# Mutating a minibinder against a GNAT family N-acetyltransferase

The target is a GNAT family N-acetyltransferase from Acidimicrobiales.

Target sequence: MNSNFSSLEPLDQNHLVDQFNSGEAEFDDWLRQSAWRNQAAGFSRTYVTTDGSRVVGFHSVSAFALLRADATGRARRQGPGQIPAILLGRLAVDREAQGQGIGAGLLRHAMELAVAASETIGVRMLVVTALRPEAADFYQRFGLTASPTNALDLMITVADIQASM

Starting minibinder: MKANLSVKEVIQLALDSLFSKDAKELEKLLSKAKTYKEQVDIADDFLGKQTSFQGFFAYSVLMSGIDEEQVKREDAQ

The predicted pose of the binder on its target:
Amino acid sequence: MNSNFSSLEPLDQNHLVDQFNSGEAEFDDWLRQSAWRNQAAGFSRTYVTTDGSRVVGFHSVSAFALLRADATGRARRQGPGQIPAILLGRLAVDREAQGQGIGAGLLRHAMELAVAASETIGVRMLVVTALRPEAADFYQRFGLTASPTNALDLMITVADIQASM
Amino acid sequence: MKANLSVKEVIQLALDSLFSKDAKELEKLLSKAKTYKEQVDIADDFLGKQTSFQGFFAYSVLMSGIDEEQVKREDAQ
Repeated sequence: MNSNFSSLEPLDQNHLVDQFNSGEAEFDDWLRQSAWRNQAAGFSRTYVTTDGSRVVGFHSVSAFALLRADATGRARRQGPGQIPAILLGRLAVDREAQGQGIGAGLLRHAMELAVAASETIGVRMLVVTALRPEAADFYQRFGLTASPTNALDLMITVADIQASM
Repeated sequence: MKANLSVKEVIQLALDSLFSKDAKELEKLLSKAKTYKEQVDIADDFLGKQTSFQGFFAYSVLMSGIDEEQVKREDAQ
């Protein structure tokens, strides 16, 4: 991975997104059309890594809460329990930049955001829905665990993120 | 700092949060609606059946953005 990925930055108007091509058209279209609208409305924050001004990778995060029943095998219920979390909504790398560790860097950055948020507002977990099984395999290699109620929903506690650091 | 979201804008933000297959299915159902109240009722029913974290998030977008008074006003004009 490029050692400069610690400099991921918020999406802004100077970033070139028009040619972004991850191989998943819906993620490409989301970056170009939806990311700004969702950020402006307060539903997500999008972070990018670039080659010059050209976006070569991005992820988007949101505040979230999940039911304890959907958590991994340590699920506990104390009344109508919800677990505060950060949702990783989208993560994609341009095809021409794939295979260089950028995806791992994006995931680490999202993990760092979850840890930072936990120090100010109470966040227990980072969670994600994988679009397909191959994406789930990627998340599992980095320590996320599938939900008992949906194999494409994956999670990791802030405590486990911190232990891996 | 920002104006209240219109019913159309809220539904679009919920659609943005769904993955493509589910978003296309919801759009198809919404094409049958004649009023904003009908659109909200369709979206509520569809999103309430979601079974993934991403789907649950899309439902929360709908629920946090809907203002019943605005739906009534928009349908009345």

All structures and binding outcomes here are computed predictions, with no experimental backing.

## Design 1

The binder's Ser17, in its first helix, only grazes the target's Asn38 and Arg90. Would mutating serine 17 to tryptophan give a better binder?

No, a far worse one is predicted. No reliable bound pose emerges, so contacts cannot explain why. The starting design stays.

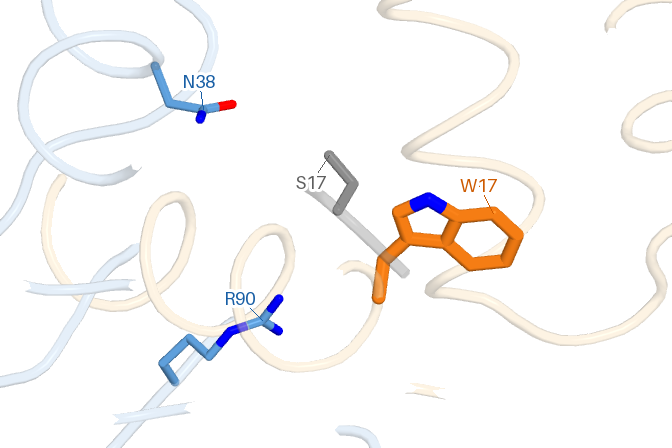
Serine 17 (gray) to tryptophan (orange), overlaid on the earlier pose beside target Asn38 and Arg90 (blue). In every panel, a dashed line is a polar contact in that particular model; some don't hold up in repeat predictions, and the text doesn't count them.

## Design 2

In the binder's fourth helix, Phe53 nestles among target Phe64, Leu66, Val127 and Met155. Binder Phe56 touches target Phe64, while binder Val61 and, faintly, Ser64 meet target Phe43. Are phenylalanine 53 to lysine, phenylalanine 56 to tyrosine, valine 61 to alanine and serine 64 to glutamine likely to make the binder stickier?

No, likely far less sticky, with no dependable pose. Putting a charge in Phe53's greasy pocket is one plausible cause.

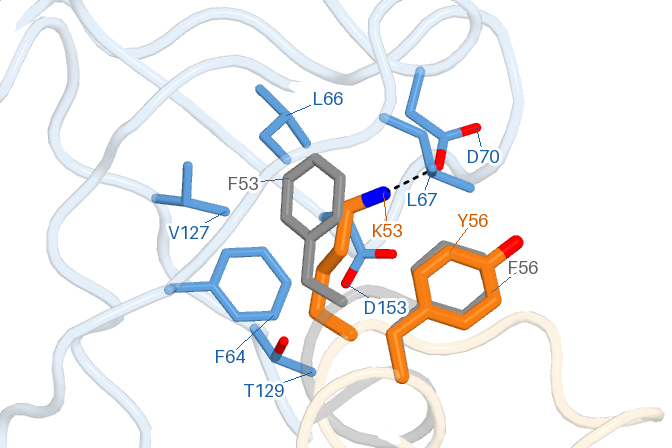
Phenylalanine 53 to lysine and phenylalanine 56 to tyrosine, with target Phe64, Leu66 and Asp153.

## Design 3

Binder Lys2 brushes target Ala40, and binder Ser17 makes only light contact. The backbones of binder Leu18 and Gln54 hydrogen-bond to target Arg90 and Thr129, respectively. Could lysine 2 to isoleucine, serine 17 to threonine, leucine 18 to glutamine and glutamine 54 to glutamate tighten the hold?

No, a far looser hold is predicted. The complex is too uncertain to single out a cause.

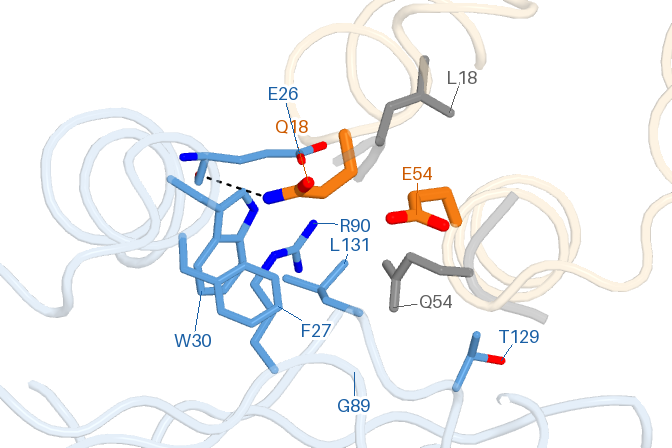
Glutamine 54 to glutamate and leucine 18 to glutamine, with target Arg90 and Thr129.

## Design 4

Binder Ser20 touches target Glu26, Phe53 fills its pocket, and Gln54 rests on target Thr129. Binder Phe57 covers target Phe43, Ser62, Phe64 and Leu87. Do serine 20 to asparagine, phenylalanine 53 to tyrosine, glutamine 54 to leucine and phenylalanine 57 to valine cost any binding?

Yes, predicted binding falls sharply, and no credible pose remains. Valine may be too small to cover the patch under Phe57.

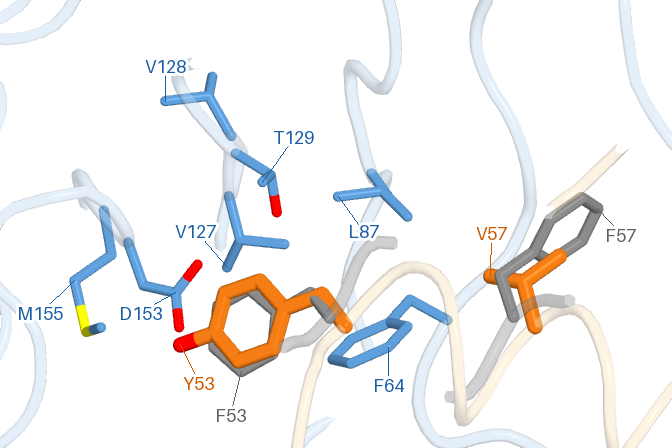
Phenylalanine 53 to tyrosine and phenylalanine 57 to valine, with target Phe64, Leu87 and Met155.

## Design 5

Binder Phe19, in a loop, lies against target Phe27, Arg90, Thr129 and Leu131, and binder Thr51's backbone bonds to target Asn150. Lys2 is peripheral and Phe53 pocketed. Do lysine 2 to serine, phenylalanine 19 to asparagine, threonine 51 to serine and phenylalanine 53 to tyrosine make a stronger binder than the best design so far?

No, it is predicted to be weaker. Binder Ser51 and Tyr53 keep most of the old contacts, but Asn19 merely skims target Glu26. The lost aromatic packing is the likeliest cause.

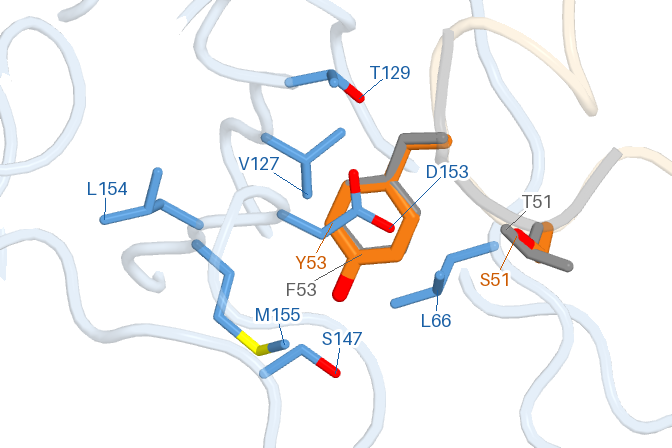
Phenylalanine 53 to tyrosine and threonine 51 to serine, with target Leu66, Asp153 and Met155.

## Design 6

Binder Asp16 hydrogen-bonds to target Ser34 and Asn38 and forms a salt bridge with Arg37. Binder Leu13 touches target Arg37, Asn38, Ala41 and Phe43; binder Leu5 grazes that Phe43, and Gln54 meets target Thr129. Are leucine 5 to phenylalanine, leucine 13 to isoleucine, aspartate 16 to serine and glutamine 54 to lysine enhancing, neutral or detrimental?

Strongly detrimental to predicted affinity. Binder Phe5 reaches target Ala41, which Ile13 loses. Binder Ser16 gives up the salt bridge, and Lys54 brings a positive charge near target Arg90. Both charge changes probably hurt.

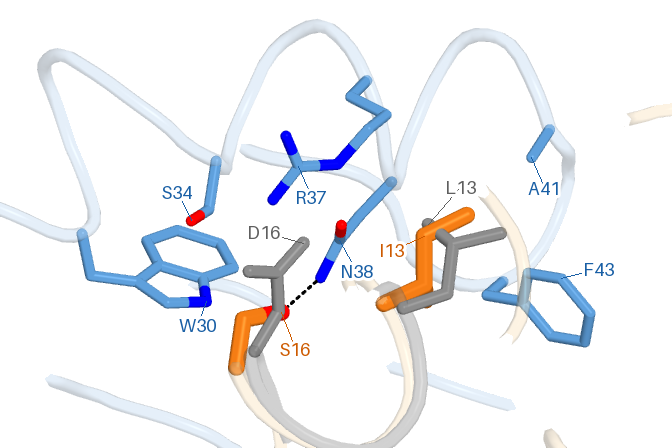
Aspartate 16 to serine and leucine 13 to isoleucine, with target Ser34, Arg37 and Asn38.

## Design 7

Binder Lys2 and Ser17 make only glancing contacts, Gln54 sits on target Thr129, and binder Phe57 spans the target's Phe43 and Leu87. Would lysine 2 to arginine, serine 17 to tryptophan, glutamine 54 to asparagine and phenylalanine 57 to tyrosine give a better binder?

Yes, a better one is predicted, and all four mutations carry forward. Binder Trp17 settles against target Trp30, Asn38, Ser44 and Leu87. Binder Asn54 and Tyr57 add hydrogen bonds to the backbones of target Gly89 and Phe43, respectively, while Arg2 has no lasting contact. Tryptophan 17 fared badly alone, so its value seems to depend on the accompanying mutations.

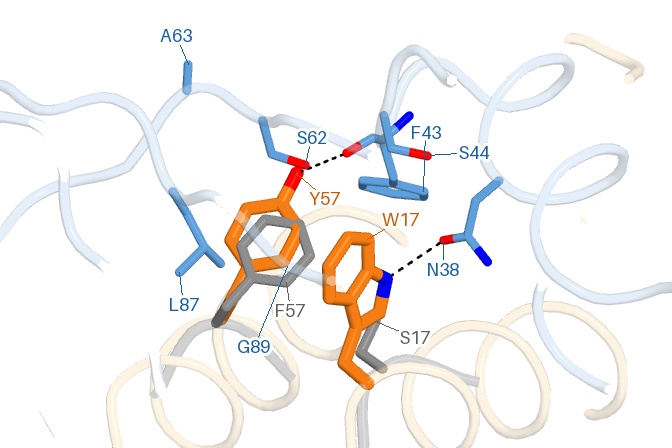
Phenylalanine 57 to tyrosine and serine 17 to tryptophan, with target Asn38, Phe43 and Leu87.

## Design 8

Binder Ser64, in the fourth helix, just reaches target Phe43. Is serine 64 to lysine likely to make the binder stickier?

No, likely far less sticky. No trustworthy pose forms, and serine's faint contact does not explain so large a loss.

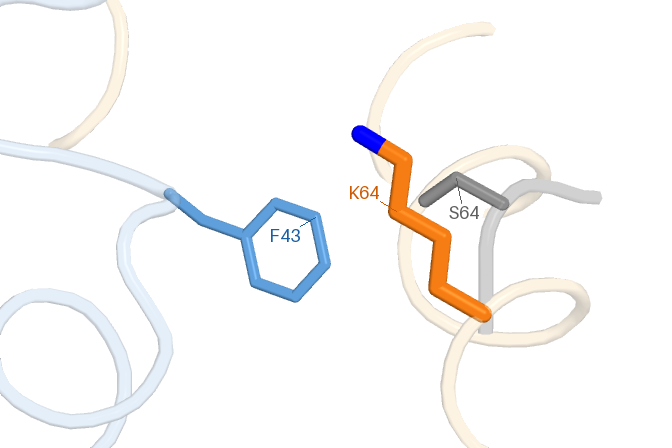
Serine 64 to lysine, overlaid on the earlier pose beside target Phe43.

## Design 9

Binder Asp16 pairs with target Arg37, and binder Phe53 reaches target Val128 and Met155. Binder Ser52 and Ser64 brush target Thr129 and Phe43, respectively. Could aspartate 16 to serine, serine 52 to asparagine, phenylalanine 53 to isoleucine and serine 64 to asparagine tighten the hold?

No, the modelled hold is far looser. Binder Asn52 gains contact with target Thr129 and Asn64 changes little, but Ser16 loses the salt bridge and Ile53 misses target Val128 and Met155. Both anchors are probably weakened.

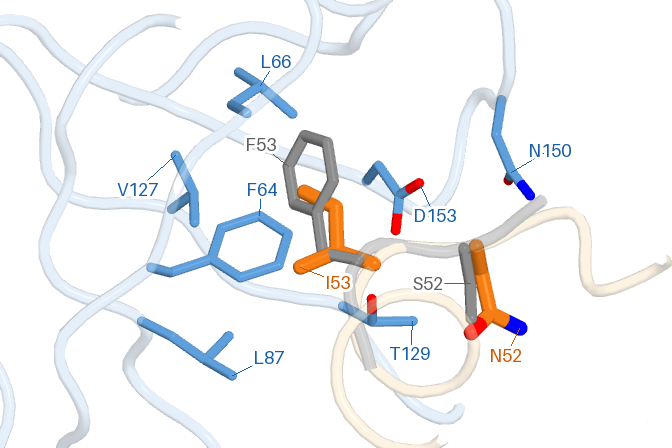
Phenylalanine 53 to isoleucine and serine 52 to asparagine, with target Phe64, Leu66 and Thr129.

## Design 10

Binder Phe53 occupies its pocket, Asn54 and Tyr57 bond to the backbones of target Gly89 and Phe43, and binder Ser64 sits at the edge. Do phenylalanine 53 to serine, asparagine 54 to threonine, tyrosine 57 to methionine and serine 64 to tryptophan cost any binding?

Yes, predicted binding drops. Binder Ser53 bonds to target Asp153 but leaves most of the pocket empty. Binder Thr54 and Met57 lose those hydrogen bonds, and Trp64 finds no steady partner. Reduced packing at 53 and 57 probably contributes.

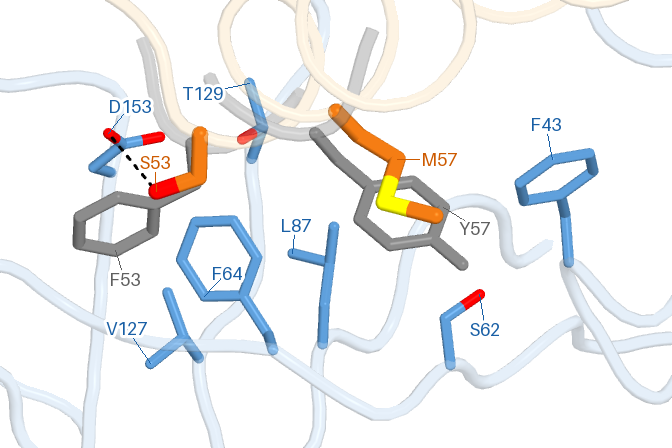
Phenylalanine 53 to serine and tyrosine 57 to methionine, with target Phe43, Phe64 and Asp153.

## Design 11

Binder Phe56 leans only on target Phe64. Does phenylalanine 56 to glutamine make a stronger binder than the best design so far?

Yes, it is predicted to be stronger, and the mutation is kept. Binder Gln56 still touches target Phe64 and adds a hydrogen bond to target Asp70. An amide seems to suit this border between greasy and acidic surface.

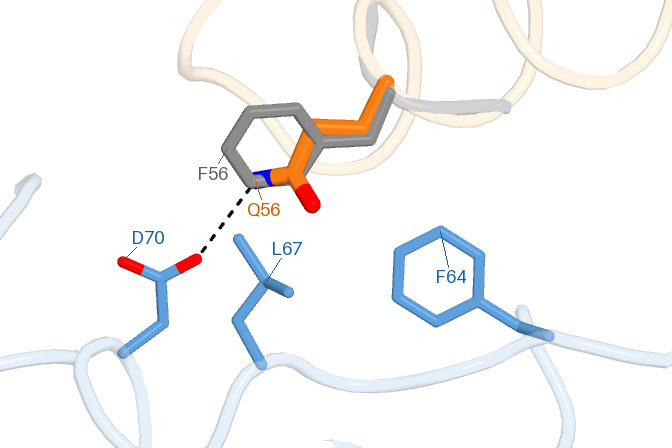
Phenylalanine 56 to glutamine, with target Phe64, Leu67 and Asp70.

## Design 12

Binder Asp16 engages target Ser34, Arg37 and Asn38 through its side chain, and Trp30 and Arg90 through its backbone. Is aspartate 16 to tyrosine enhancing, neutral or detrimental?

Strongly detrimental in the prediction, which yields no reliable pose. A bulky, neutral ring presumably cannot replace the short carboxylate in this polar network.

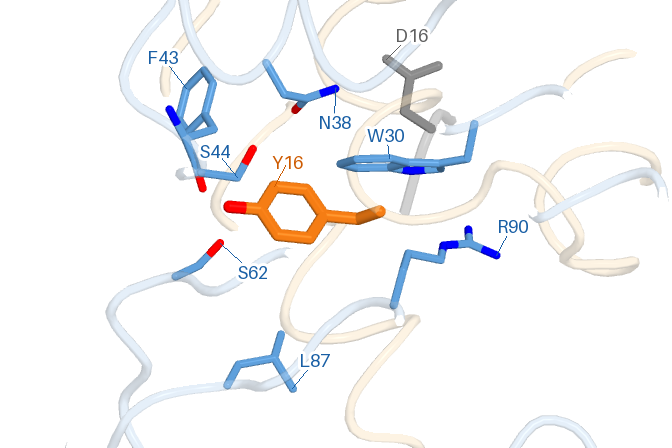
Aspartate 16 to tyrosine, overlaid on the earlier pose with target Trp30, Asn38 and Arg90.

## Design 13

Binder Leu13 and Asp16 flank target Arg37, binder Phe53 fills its pocket, and Asn54 bonds to target Gly89. Would leucine 13 to phenylalanine, aspartate 16 to glutamate, phenylalanine 53 to isoleucine and asparagine 54 to tyrosine give a better binder?

No, a worse one is predicted. Binder Phe13 keeps its partners and Tyr54 gains broad contact along target Leu87 to Arg90. However, binder Glu16 loses the backbone bond to target Trp30, and Ile53 again misses target Val128 and Met155. These losses may outweigh the gain.

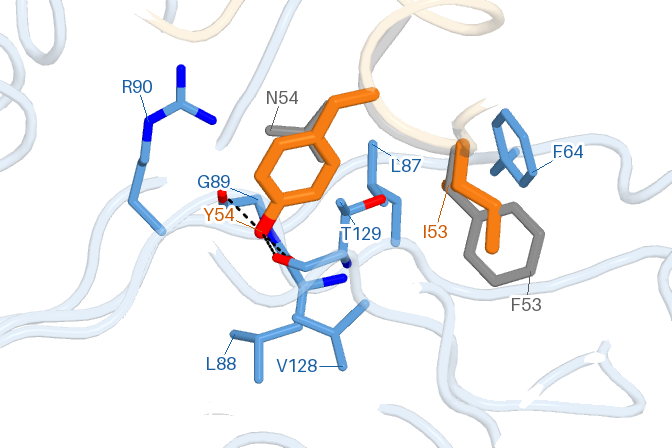
Phenylalanine 53 to isoleucine and asparagine 54 to tyrosine, with target Phe64, Leu88 and Gly89.

## Design 14

Binder Asp16 holds target Arg37, binder Phe19 covers target Phe27 and Leu131, and binder Phe53 and Tyr57 share target Phe64. Are aspartate 16 to phenylalanine, phenylalanine 19 to alanine, phenylalanine 53 to tyrosine and tyrosine 57 to serine likely to make the binder stickier?

No, likely far less sticky, with no convincing pose. Removing the charge and the rings at 19 and 57 probably strips away too much support.

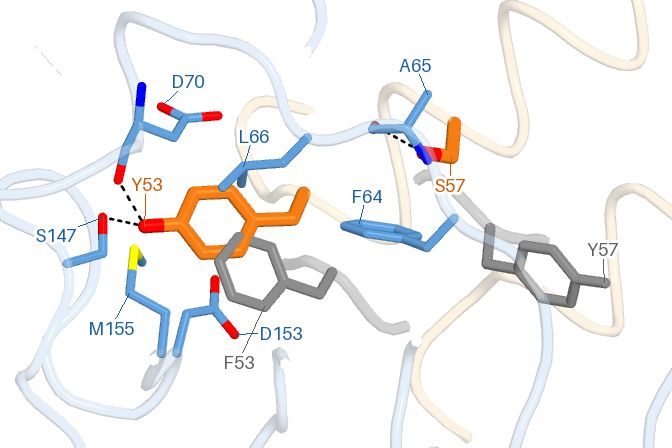
Phenylalanine 53 to tyrosine and tyrosine 57 to serine, with target Phe64, Asp70 and Met155.

## Design 15

Binder Leu13 and Asp16 contact the target helix bearing Asn38, while binder Phe19 and Phe53 both meet target Thr129. Could leucine 13 to methionine, aspartate 16 to glutamate, phenylalanine 19 to lysine and phenylalanine 53 to leucine tighten the hold?

No, a far looser hold is predicted. Binder Met13 loses target Ala41, and Glu16 keeps the salt bridge but drops its bonds to target Trp30 and Asn38. Binder Lys19 scarcely engages, and Leu53 misses target Leu66 and Met155. Matching charge or greasiness seems insufficient without matching shape.

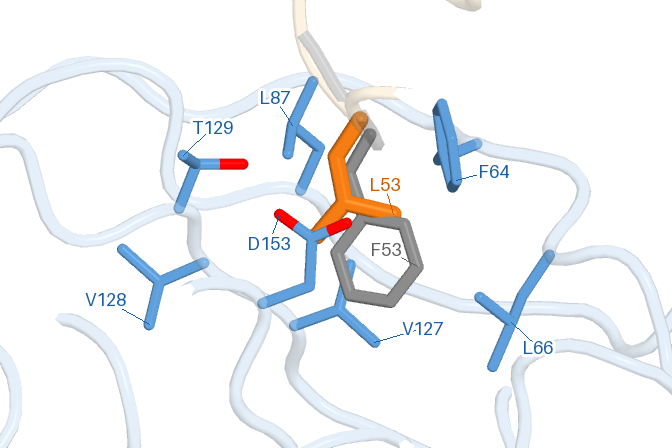
Phenylalanine 53 to leucine, with target Phe64, Leu66 and Val127.

## Design 16

Binder Arg2 has no lasting partner, Ser20 hydrogen-bonds to target Glu26, binder Ser52 skims target Thr129, and binder Asn54 bonds to target Gly89. Do arginine 2 to proline, serine 20 to valine, serine 52 to tyrosine and asparagine 54 to tyrosine cost any binding?

No, predicted binding improves, and all four carry forward. Binder Tyr54 lies along target Leu87 to Arg90, bonding to the backbones of Leu88, Gly89 and Thr129. Binder Tyr52 rests on target Thr129, Val20 touches target Glu26 without hydrogen bonds, and Pro2 grazes target Ala40. Tyrosine 54 may pay off now that Asp16 and Phe53 are intact, though its effect is not isolated.

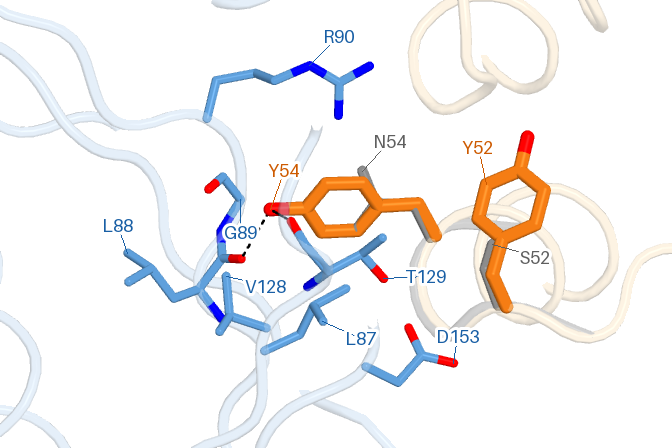
Asparagine 54 to tyrosine and serine 52 to tyrosine, with target Leu88, Gly89 and Thr129.

## Design 17

Binder Leu13 and Tyr57 both touch target Phe43, binder Leu18's backbone bonds to target Arg90, and binder Val20 meets target Glu26. Do leucine 13 to tyrosine, leucine 18 to glutamate, valine 20 to leucine and tyrosine 57 to methionine make a stronger binder than the best design so far?

No, it is predicted to be far weaker, with no dependable pose. Losing tyrosine 57's ring and hydroxyl may contribute, as in design 10.

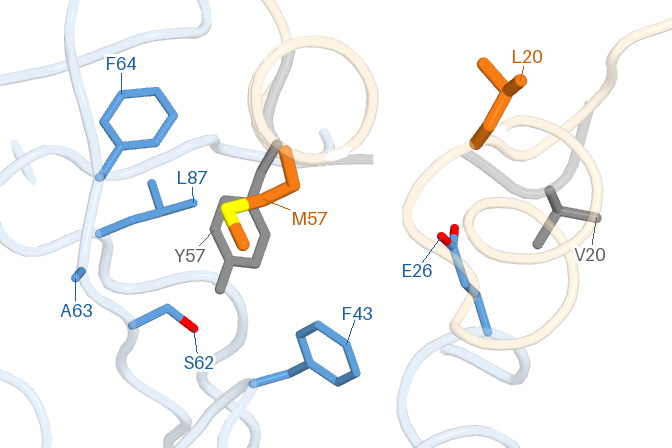
Tyrosine 57 to methionine and valine 20 to leucine, with target Glu26, Phe43 and Phe64.

## What the target wants

Design 16 is the best overall, with a confidently modelled interface and far better predicted binding than the start.

Final sequence: MPANLSVKEVIQLALDWLFVKDAKELEKLLSKAKTYKEQVDIADDFLGKQTYFYGQYAYSVLMSGIDEEQVKREDAQ

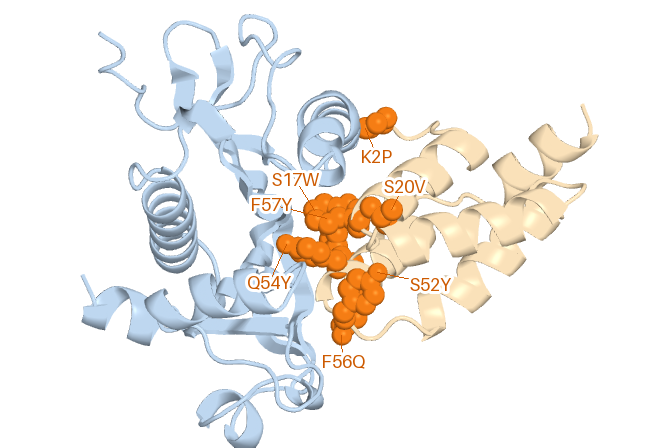
The final complex, with the target pale blue, the binder pale orange and mutated side chains as orange spheres.

In the binder's first helix and the following loop, the predictions favor leucine at 13, aspartate at 16 facing target Ser34, Arg37 and Asn38, and phenylalanine at 19 against target Thr129 and Leu131. Tryptophan at 17 fits beside target Trp30, but helps, if at all, only in combination.

In the fourth helix, they favor phenylalanine at 53 for the hydrophobic pocket around target Phe64 and Met155. Tyrosines at 54 and 57 combine packing with hydrogen bonds to the target's backbone. Glutamine at 56, reaching target Asp70, is the only gain shown by a lone mutation.

The predictions disfavor replacing binder Asp16 or Phe53, even with similar residues, removing the rings at 19 or 57, placing a charge at 54, and enlarging Ser64. Most of this evidence comes from combined mutations; among these warnings, only tyrosine at 16 and lysine at 64 are tested alone.